# Substitutions at the interface between a minibinder and a PilZ domain protein

A phenylalanine on a β-strand marks this binding site on a PilZ domain-containing protein from Candidatus Omnitrophota. Together with a methionine and several valines, it forms a nonpolar patch beside a loop rich in arginine.

Target sequence: MSQKVERRKYPRIRDENISIKLSGDGFDTITQSLDVSASGIYCKVDRPIPVMSRVQLVLSLPGKPNASHPITMNIDGVVVREHPVKKDGRVQYYDVAIFFNMLMPKERKSLIQYINSRVE

Starting minibinder, 76 residues: NEEELMRHIIAFLKLNVRIAFFLLEDLGLSQKETEDLGDQNAEAFAKKYGASDKIKQDLKKILKIIVSTVWKIVNN

Here is the predicted structure of the unmutated complex.
């Protein structure tokens, strides 16, 4: 019997409520998360961002329902996967995976807490 | 100059060890998929820093070794 091996070290959640501001050389764009973990994030963008591009991310995590202050964090990231999604031979958007190259310990704890609160 | 290029190569390799863990462990990519992305990363590096074709091919070989090693760690 084949046994599937879970390869993921960090839990990942599908969460589309995280606002992401991506900035790099010559661009500044806003998107929403698709998948997130403590080590990286997956999102759709409307432009090519080549692999190995350094990017700055500003994540905005929604707070508790009654909280007046969302949690924001600044992350130094690297694009590690970029896949154009095509329809009728034309690129509709790009799926990008971004590795969190630098995330301060306090911010990592906050992100882990947010993720854990969404895992059943 | 050659010293500056070597510093960039070292930084690139250190980063790619961490990227291999992310791709294999967090995203769950196959070894082959991760090697293919490594080839793309070496191409991007060579274009950015004007590295020779020999350096580019050597980096691809080194990245395959890194990926194979990380794959064994993640799957053991």
């Amino acid at each position: 019997m084949s046994q599937k091996v879970e390869r993921r070290k960090y839990p990942r959640i599908r969460d589309e409520n995280i606002s992401i501001k991506l900035s790099g050389d010559g661009f500044d764009t806003i998107t929403q998360s698709l998948d997130v973990s403590a080590s990286g994030i997956y999102c759709k963008v409307d432009r090519p961002i080549p692999v190995m591009s350094r990017v700055q991310l500003v994540l905005s995590l929604p707070g508790k329902p009654n909280a007046s202050h969302p949690i924001t964090m600044n992350i130094d990231g690297v694009v590690v996967r970029e896949h154009p999604v095509k329809k009728d031979g034309r690129v509709q958007y790009y799926d990008v995976a971004i590795f969190f190259n630098m995330l301060m310990p306090k911010e990592r704890k906050s992100l882990i807490q947010y993720i854990n609160s969404r895992v059943e | 100059n050659e010293e500056e290029l070597m510093r960039h190569i070292i930084a690139f390799l250190k980063l790619n060890v961490r990227i291999a863990f992310f791709l294999l462990e967090d995203l769950g990519l196959s070894q082959k998929e991760t090697e293919d992305l490594g080839d793309q990363n070496a191409e991007a590096f060579a274009k950015k820093y004007g590295a020779s074709d020999k350096i580019k091919q050597d980096l691809k070989k080194i990245l395959k070794i890194i990926v194979s090693t990380v794959w064994k760690i993640v799957n053991n």

None of these binders was made or tested, and all structures and binding effects are predictions.

In the starting model, the binder's first helix laid Phe12, Leu15, Ile19, Phe22 and Leu23 across the target's Met52, Val78, Val80 and Phe99. Binder Arg18 hydrogen-bonded to target Asn101, and binder Asp26 formed a salt bridge with target Arg12. The second helix contributed Leu37 and Asn41. In each round, a script made substitutions in the best design so far, called the parent.

## Round 1: F12Y and E25Q

Following F12Y and E25Q, predicted affinity increased relative to the starting design. Binder Tyr12 rested on target Met52, as phenylalanine had. Binder Glu25 had only grazed the target's basic loop, whereas Gln25 lay against Arg7 and Arg8 and hydrogen-bonded to the Arg7 backbone. An amide can donate a hydrogen bond where a carboxylate cannot, which may explain the gain, although neither substitution was tried alone. Binder Leu27 and Val74 also gained contact with target Tyr42 and Arg7, respectively. Both substitutions were carried forward.

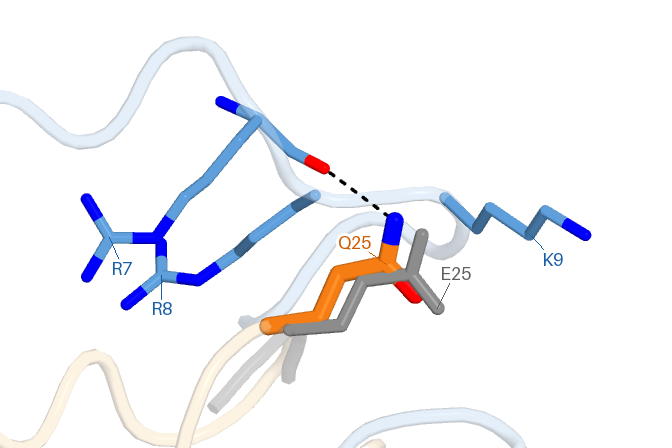
E25Q beside target Arg7, Arg8 and Lys9, with the old side chain gray, the new one orange and target residues blue. These views use one predicted model apiece and draw its polar contacts as dashes; the discussion ignores those that don't recur across predictions.

## Round 2: L24A and N41L

Upon L24A and N41L, the complex was predicted to form far less readily, and the parent was kept. In the binder's second helix, Leu41 reached target Val51 as well as the Met52 that asparagine had touched. Binder position 24 had no lasting target contact in either form. Elsewhere, binder Ile19 left target Met52 and binder Leu27 left target Arg12. Leu24 may have supported the binder's own fold, but the contacts did not establish a cause.

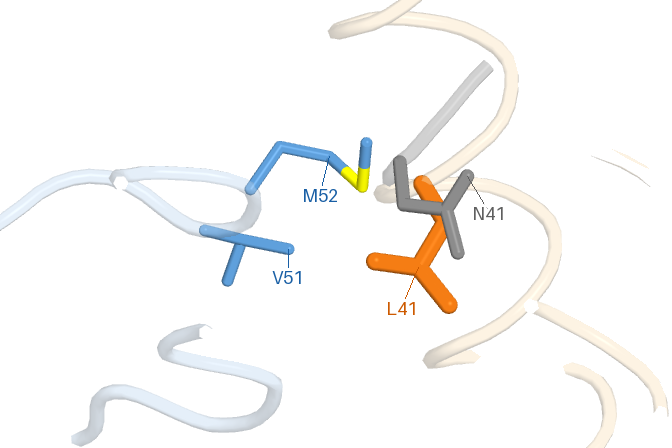
N41L with target Val51 and Met52.

## Round 3: N16L and Q25L

N16L and Q25L were flagged for a possible large loss of predicted affinity. Binder Leu16 settled against target Met52, which asparagine had only brushed. Binder Leu25 still touched target Arg7 but lost the backbone hydrogen bond and the contact with Arg8. Its neighbors Asp26 and Leu27 also lost packing against target Arg12, suggesting that a nonpolar residue held this polar loop less well. Neither substitution was kept.

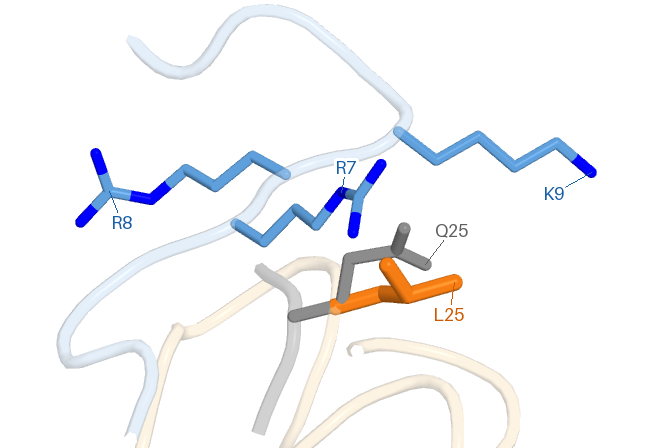
Q25L with target Arg7, Arg8 and Lys9.

## Round 4: I19N and L24N

I19N with L24N was computed to be strongly unfavorable for binding, and the parent remained. Binder Ile19 had sat among target Met52, Val80 and Phe99, while binder Leu24 lay outside the interface. The variant could not be placed reliably on the target. Burying an amide among nonpolar groups was plausibly costly, though the loss of Leu24 may also have mattered.

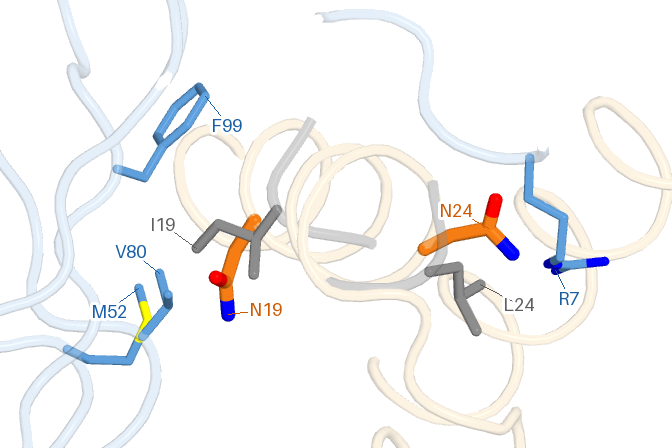
I19N and L24N with target Arg7, Met52, Val80 and Phe99.

## Round 5: F22L and G28W

Following F22L and G28W, predicted affinity fell far below that of the parent. Binder Phe22 had spanned target Ser39, Gly40, Val80, Ile98 and Phe99, whereas Gly28, in a binder loop, had made no persistent contact. No dependable model of the new complex emerged. Leucine may have been too small to replace the ring, or tryptophan may have strained the loop. Both were discarded.

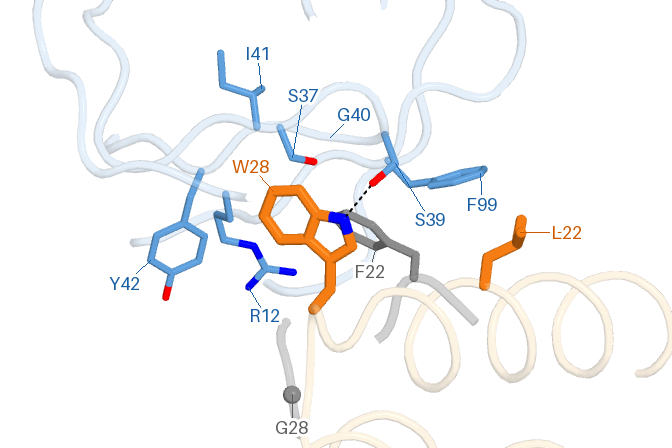
F22L and G28W with target residues including Ser39, Gly40 and Phe99.

## Round 6: L23M and N75Q

With L23M and N75Q, the complex was predicted to form about as readily as before, so the parent stayed. Binder Met23 covered target Val80 as leucine had, consistent with an exchange of similar nonpolar side chains. In the binder's third helix, position 75 lost a faint contact with target Arg7, while Trp71 came to rest on that arginine. The Ile19 and Leu27 contacts that the binder lost in round 2 vanished here too, so they alone were unlikely to explain that earlier decline.

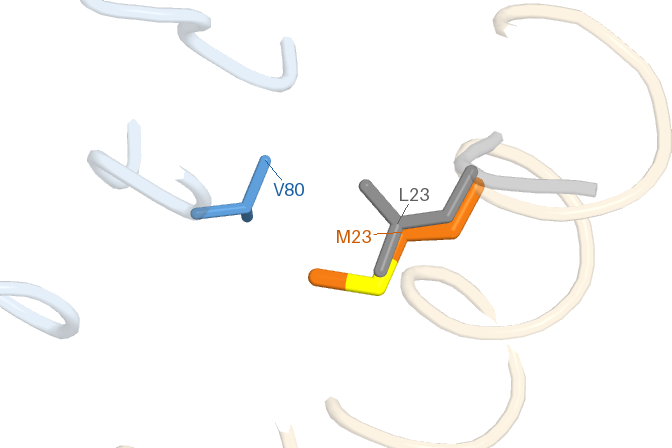
L23M beside target Val80.

## Round 7: I19R and L27S

The prediction flagged I19R and L27S for a possible steep drop in affinity, and neither was retained. The variant had no trustworthy bound position. By inference, binder Arg19 brought a charge to the nonpolar patch of target Met52, Val80 and Phe99, while binder Ser27 was too short to reproduce leucine's packing against target Arg12 and Tyr42.

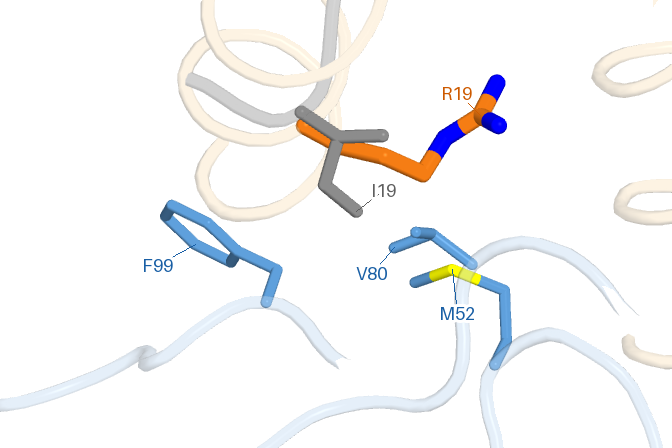
I19R with target Met52, Val80 and Phe99.

## Round 8: I19F and F22Y

I19F with F22Y was modelled as highly unfavorable for binding. Binder Phe19 added target Val78 to isoleucine's contacts, but binder Tyr22 lost target Ile98. Binder Leu15 also left target Phe99, and binder Asp26 traded its hydrogen bond to target Ser39 for a backbone bond with Arg12. The extra bulk may have shifted a closely fitted helix, with either substitution responsible. The parent was unchanged.

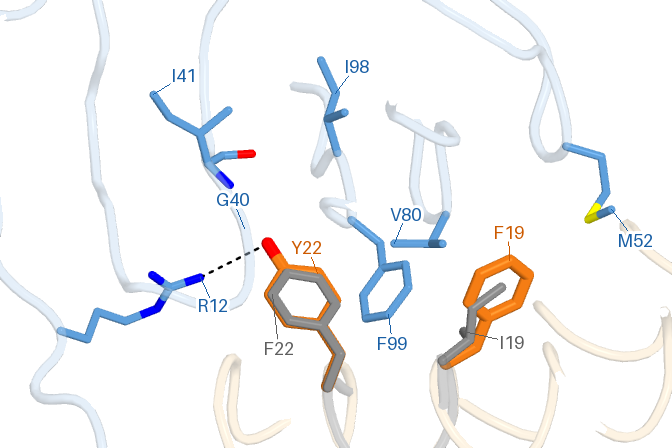
F22Y and I19F with target residues including Met52, Val80, Ile98 and Phe99.

## Round 9: N41S and A44Q

Following N41S and A44Q, predicted affinity rose above that of the parent. Both lay in the binder's second helix, where Ser41 kept asparagine's contact with target Met52, and Gln44 skimmed target Pro50 and Val51, much as alanine had skimmed Val51. Binder Ile19 lost contact with Met52. These small changes did not explain the gain. Both substitutions entered the parent.

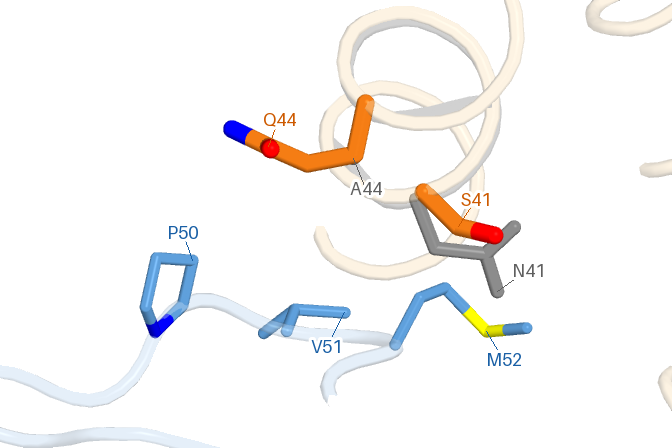
N41S and A44Q with target Pro50, Val51 and Met52.

## Round 10: R18T and N76Y

Upon R18T and N76Y, the complex was expected to form much less readily. Binder Arg18 had lain across target Phe99 and hydrogen-bonded to the backbone and side chain of target Asn101. Threonine kept only the packing, presumably for lack of reach. The binder's terminal residue, 76, had no stable target contact before or after, making the lost hydrogen bonds the likelier cause. The pair was dropped.

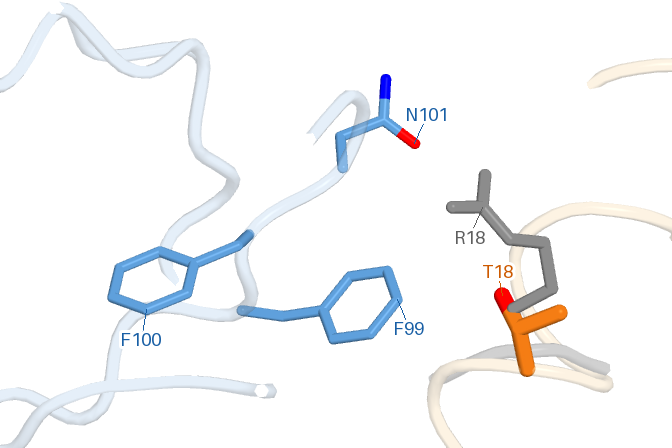
R18T with target Phe99, Phe100 and Asn101.

## Round 11: L27V and L29W

L27V and L29W drew a flag for a possible major loss of predicted affinity. Binder Leu27 had rested on target Arg12 and Tyr42, but valine scarcely reached Arg8 and Arg12. In the adjoining binder loop, Trp29 kept leucine's contact with target Arg81. Binder Asp26 lost its salt bridge to target Arg12 and its hydrogen bond to Ser37, suggesting that the pair had unsettled the end of the first helix. The parent was retained.

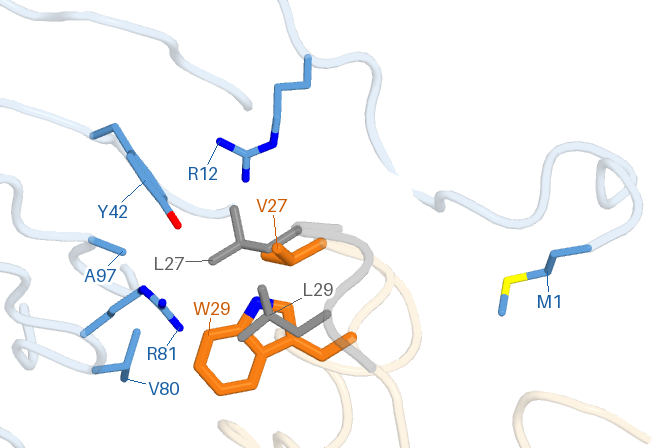
L27V and L29W with target residues including Arg12, Tyr42 and Arg81.

## Round 12: L15I and R18G

L15I with R18G was predicted to be very unfavorable for binding and was not carried forward. Binder position 15 moved from target Phe99 to Asn101. Binder Gly18 hardly met Phe99 and lost arginine's hydrogen bonds to Asn101. Uncovering the target's ring probably contributed, and glycine may also have weakened the helix.

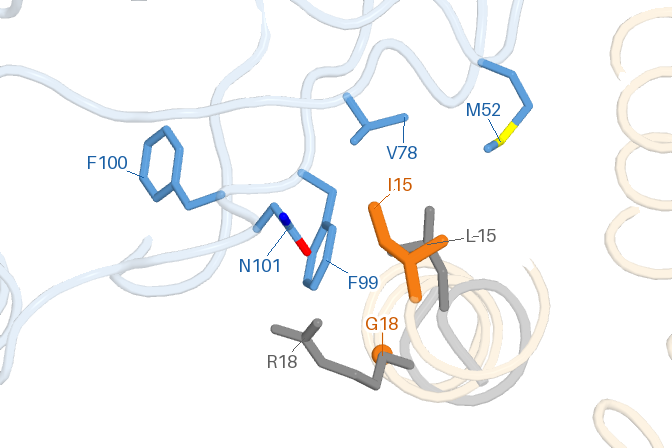
L15I and R18G with target residues including Val78, Phe99 and Asn101.

## Round 13: R18K and F22Y

Following R18K and F22Y, predicted affinity decreased, and the parent stood. Binder Lys18 preserved the positive charge and the packing against target Phe99, but not the hydrogen bonds to Asn101. Binder Tyr22 again lost target Ile98. Although their effects could not be separated, the contacts suggested that lysine was an incomplete replacement for arginine's broad guanidinium group, and that the added hydroxyl altered the seating of the ring.

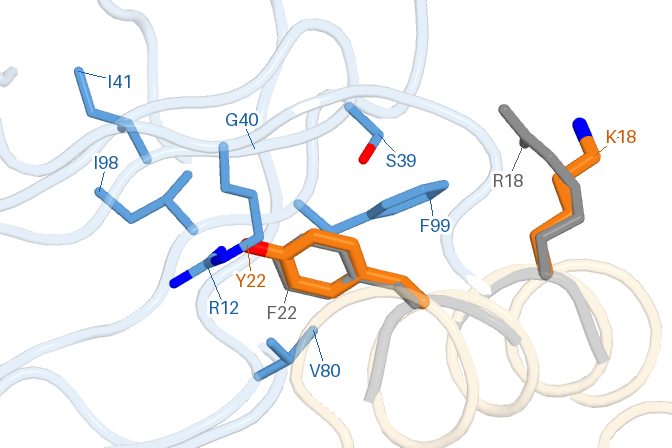
F22Y and R18K with target residues including Gly40, Ile98 and Phe99.

## Round 14: Q40R and S41Y

Upon Q40R and S41Y, the complex was predicted to form more readily. Binder Gln40 had only brushed target Val51, whereas arginine lay against it and formed a salt bridge with target Glu82. Binder Tyr41 extended serine's contact with target Met52 to Val51 and Val80, and hydrogen-bonded to the Val80 backbone. Both long side chains combined packing with a polar bond, which plausibly secured the second helix. Binder Ile19 also regained Met52, and binder Gln44 settled on Val51. This variant became the parent.

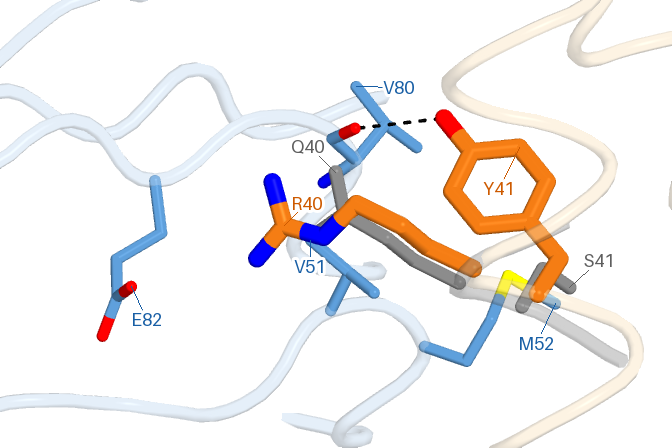
S41Y and Q40R with target Val51, Met52, Val80 and Glu82.

## Round 15: D26W and Y41S

D26W and Y41S were flagged for a possible severe loss of computed affinity. Binder Trp26 spread over target Arg12, Asp35, Val36, Ser37, Gly40 and Ile41, but gave up aspartate's salt bridges to Arg8 and Arg12 and its hydrogen bond to Ser39. Binder Ser41 retained only target Met52. The broader packing apparently could not repay the loss of charge pairing and of tyrosine's contacts. Neither substitution was kept.

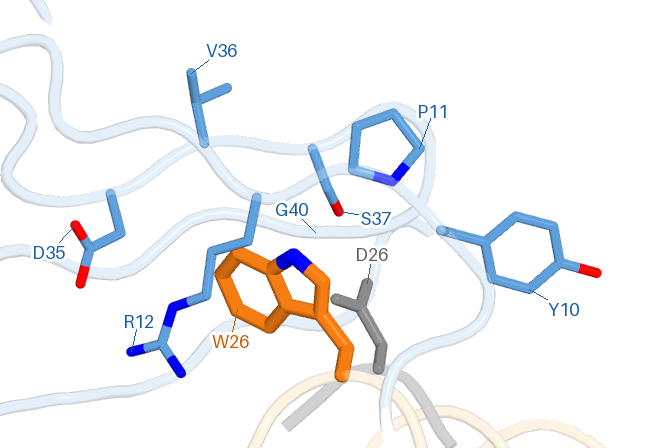
D26W with target residues including Arg12, Asp35, Val36 and Ser37.

## Round 16: F22T and D26Q

F22T with D26Q was strongly unfavorable for predicted binding, leaving the parent in place. The modelled complex was too uncertain to show new contacts. The binder had lost both the ring that lay against target Gly40 and Phe99 and the charge that paired with target Arg8 and Arg12. A small threonine and a neutral glutamine were unlikely to fill those roles.

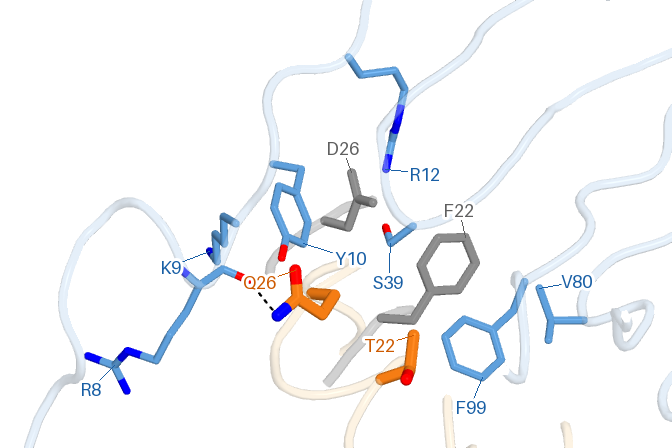
D26Q and F22T with target residues including Arg8, Arg12, Ser39 and Phe99.

## Round 17: Q25E and Y41M

Following Q25E and Y41M, predicted affinity decreased sharply. Binder Glu25 touched target Lys9 in place of Arg7 and Arg8, while binder Met41 kept target Met52 and Val80 but lost Val51. Each substitution removed a hydrogen bond to the target backbone, at Arg7 and Val80 respectively. This suggested that complementary charge and nonpolar bulk were poor replacements for donors at these positions. The pair was discarded.

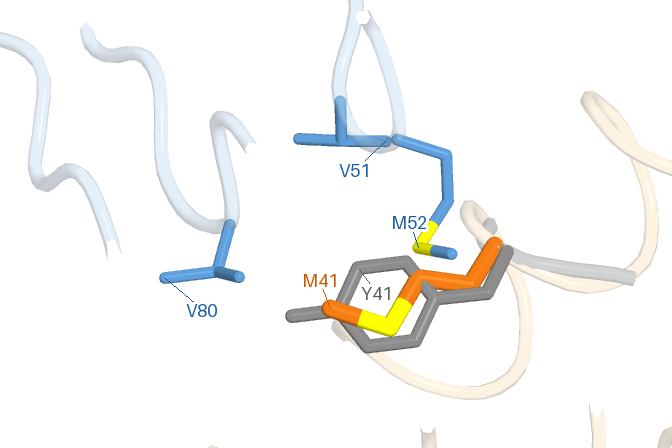
Y41M with target Val51, Met52 and Val80.

## Round 18: R18V and R40F

With R18V and R40F, the complex was predicted to form far less readily, and the parent was kept. Binder Val18 still touched target Phe99, and binder Phe40 still touched target Val51, but the hydrogen bonds to target Asn101 and the salt bridge to Glu82 were gone. Binder Leu15, Leu27 and Leu37 also lost contacts. The arginines' polar tips probably supplied something that packing alone could not.

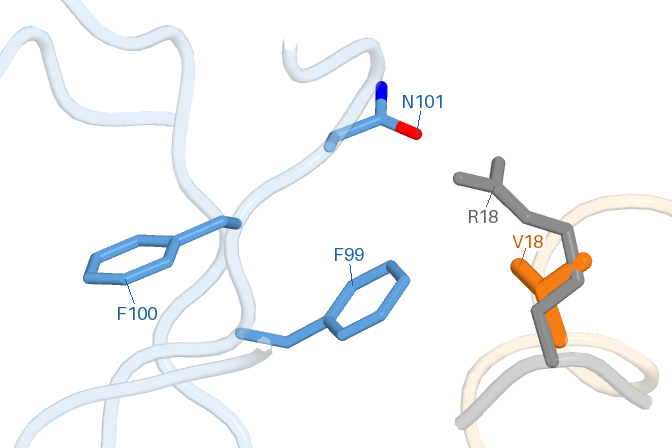
R18V with target Phe99, Phe100 and Asn101.

## The resulting design and the target's preferences

The best design was that of round 14, with predicted binding far better than the start and a confidently modelled interface. It carried F12Y, E25Q, Q40R, N41Y (by way of serine) and A44Q.

Final sequence: NEEELMRHIIAYLKLNVRIAFFLLQDLGLSQKETEDLGDRYAEQFAKKYGASDKIKQDLKKILKIIVSTVWKIVNN

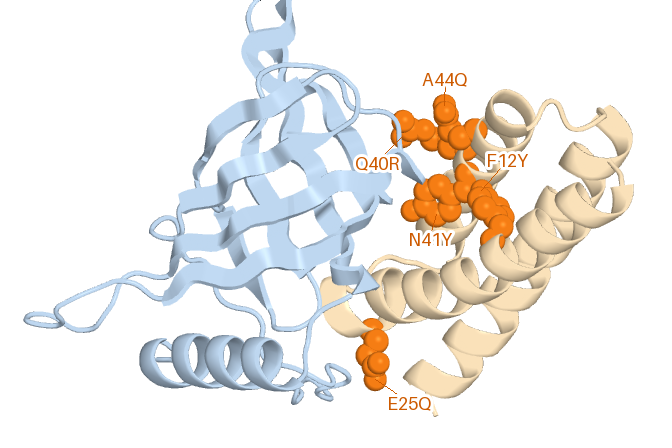
The final complex, with the target pale blue, the binder pale orange and side chains that differ from the start as orange spheres.

Because substitutions came in pairs, preferences at single positions remain inferences. The predictions favored a closely fitted nonpolar face on the binder's first helix, with Leu15, Ile19 and Phe22 over the target's Met52, Val80 and Phe99 patch, and leucine or methionine at position 23. Around it, they favored binder Arg18 for hydrogen bonding to target Asn101, Gln25 for the backbone of target Arg7, Asp26 for the charges of target Arg8 and Arg12, and Leu27 for packing against target Arg12 and Tyr42. On the second helix, they favored Arg40 opposite target Glu82 and Tyr41 reaching the backbone of target Val80.

The predictions weighed against polar, charged or bulkier residues at binder position 19, smaller or hydroxyl-bearing replacements for Phe22, and shorter side chains at 24 and 27. Most consistently, they disfavored giving up a hydrogen bond or salt bridge at the edge of the site for nonpolar contact alone.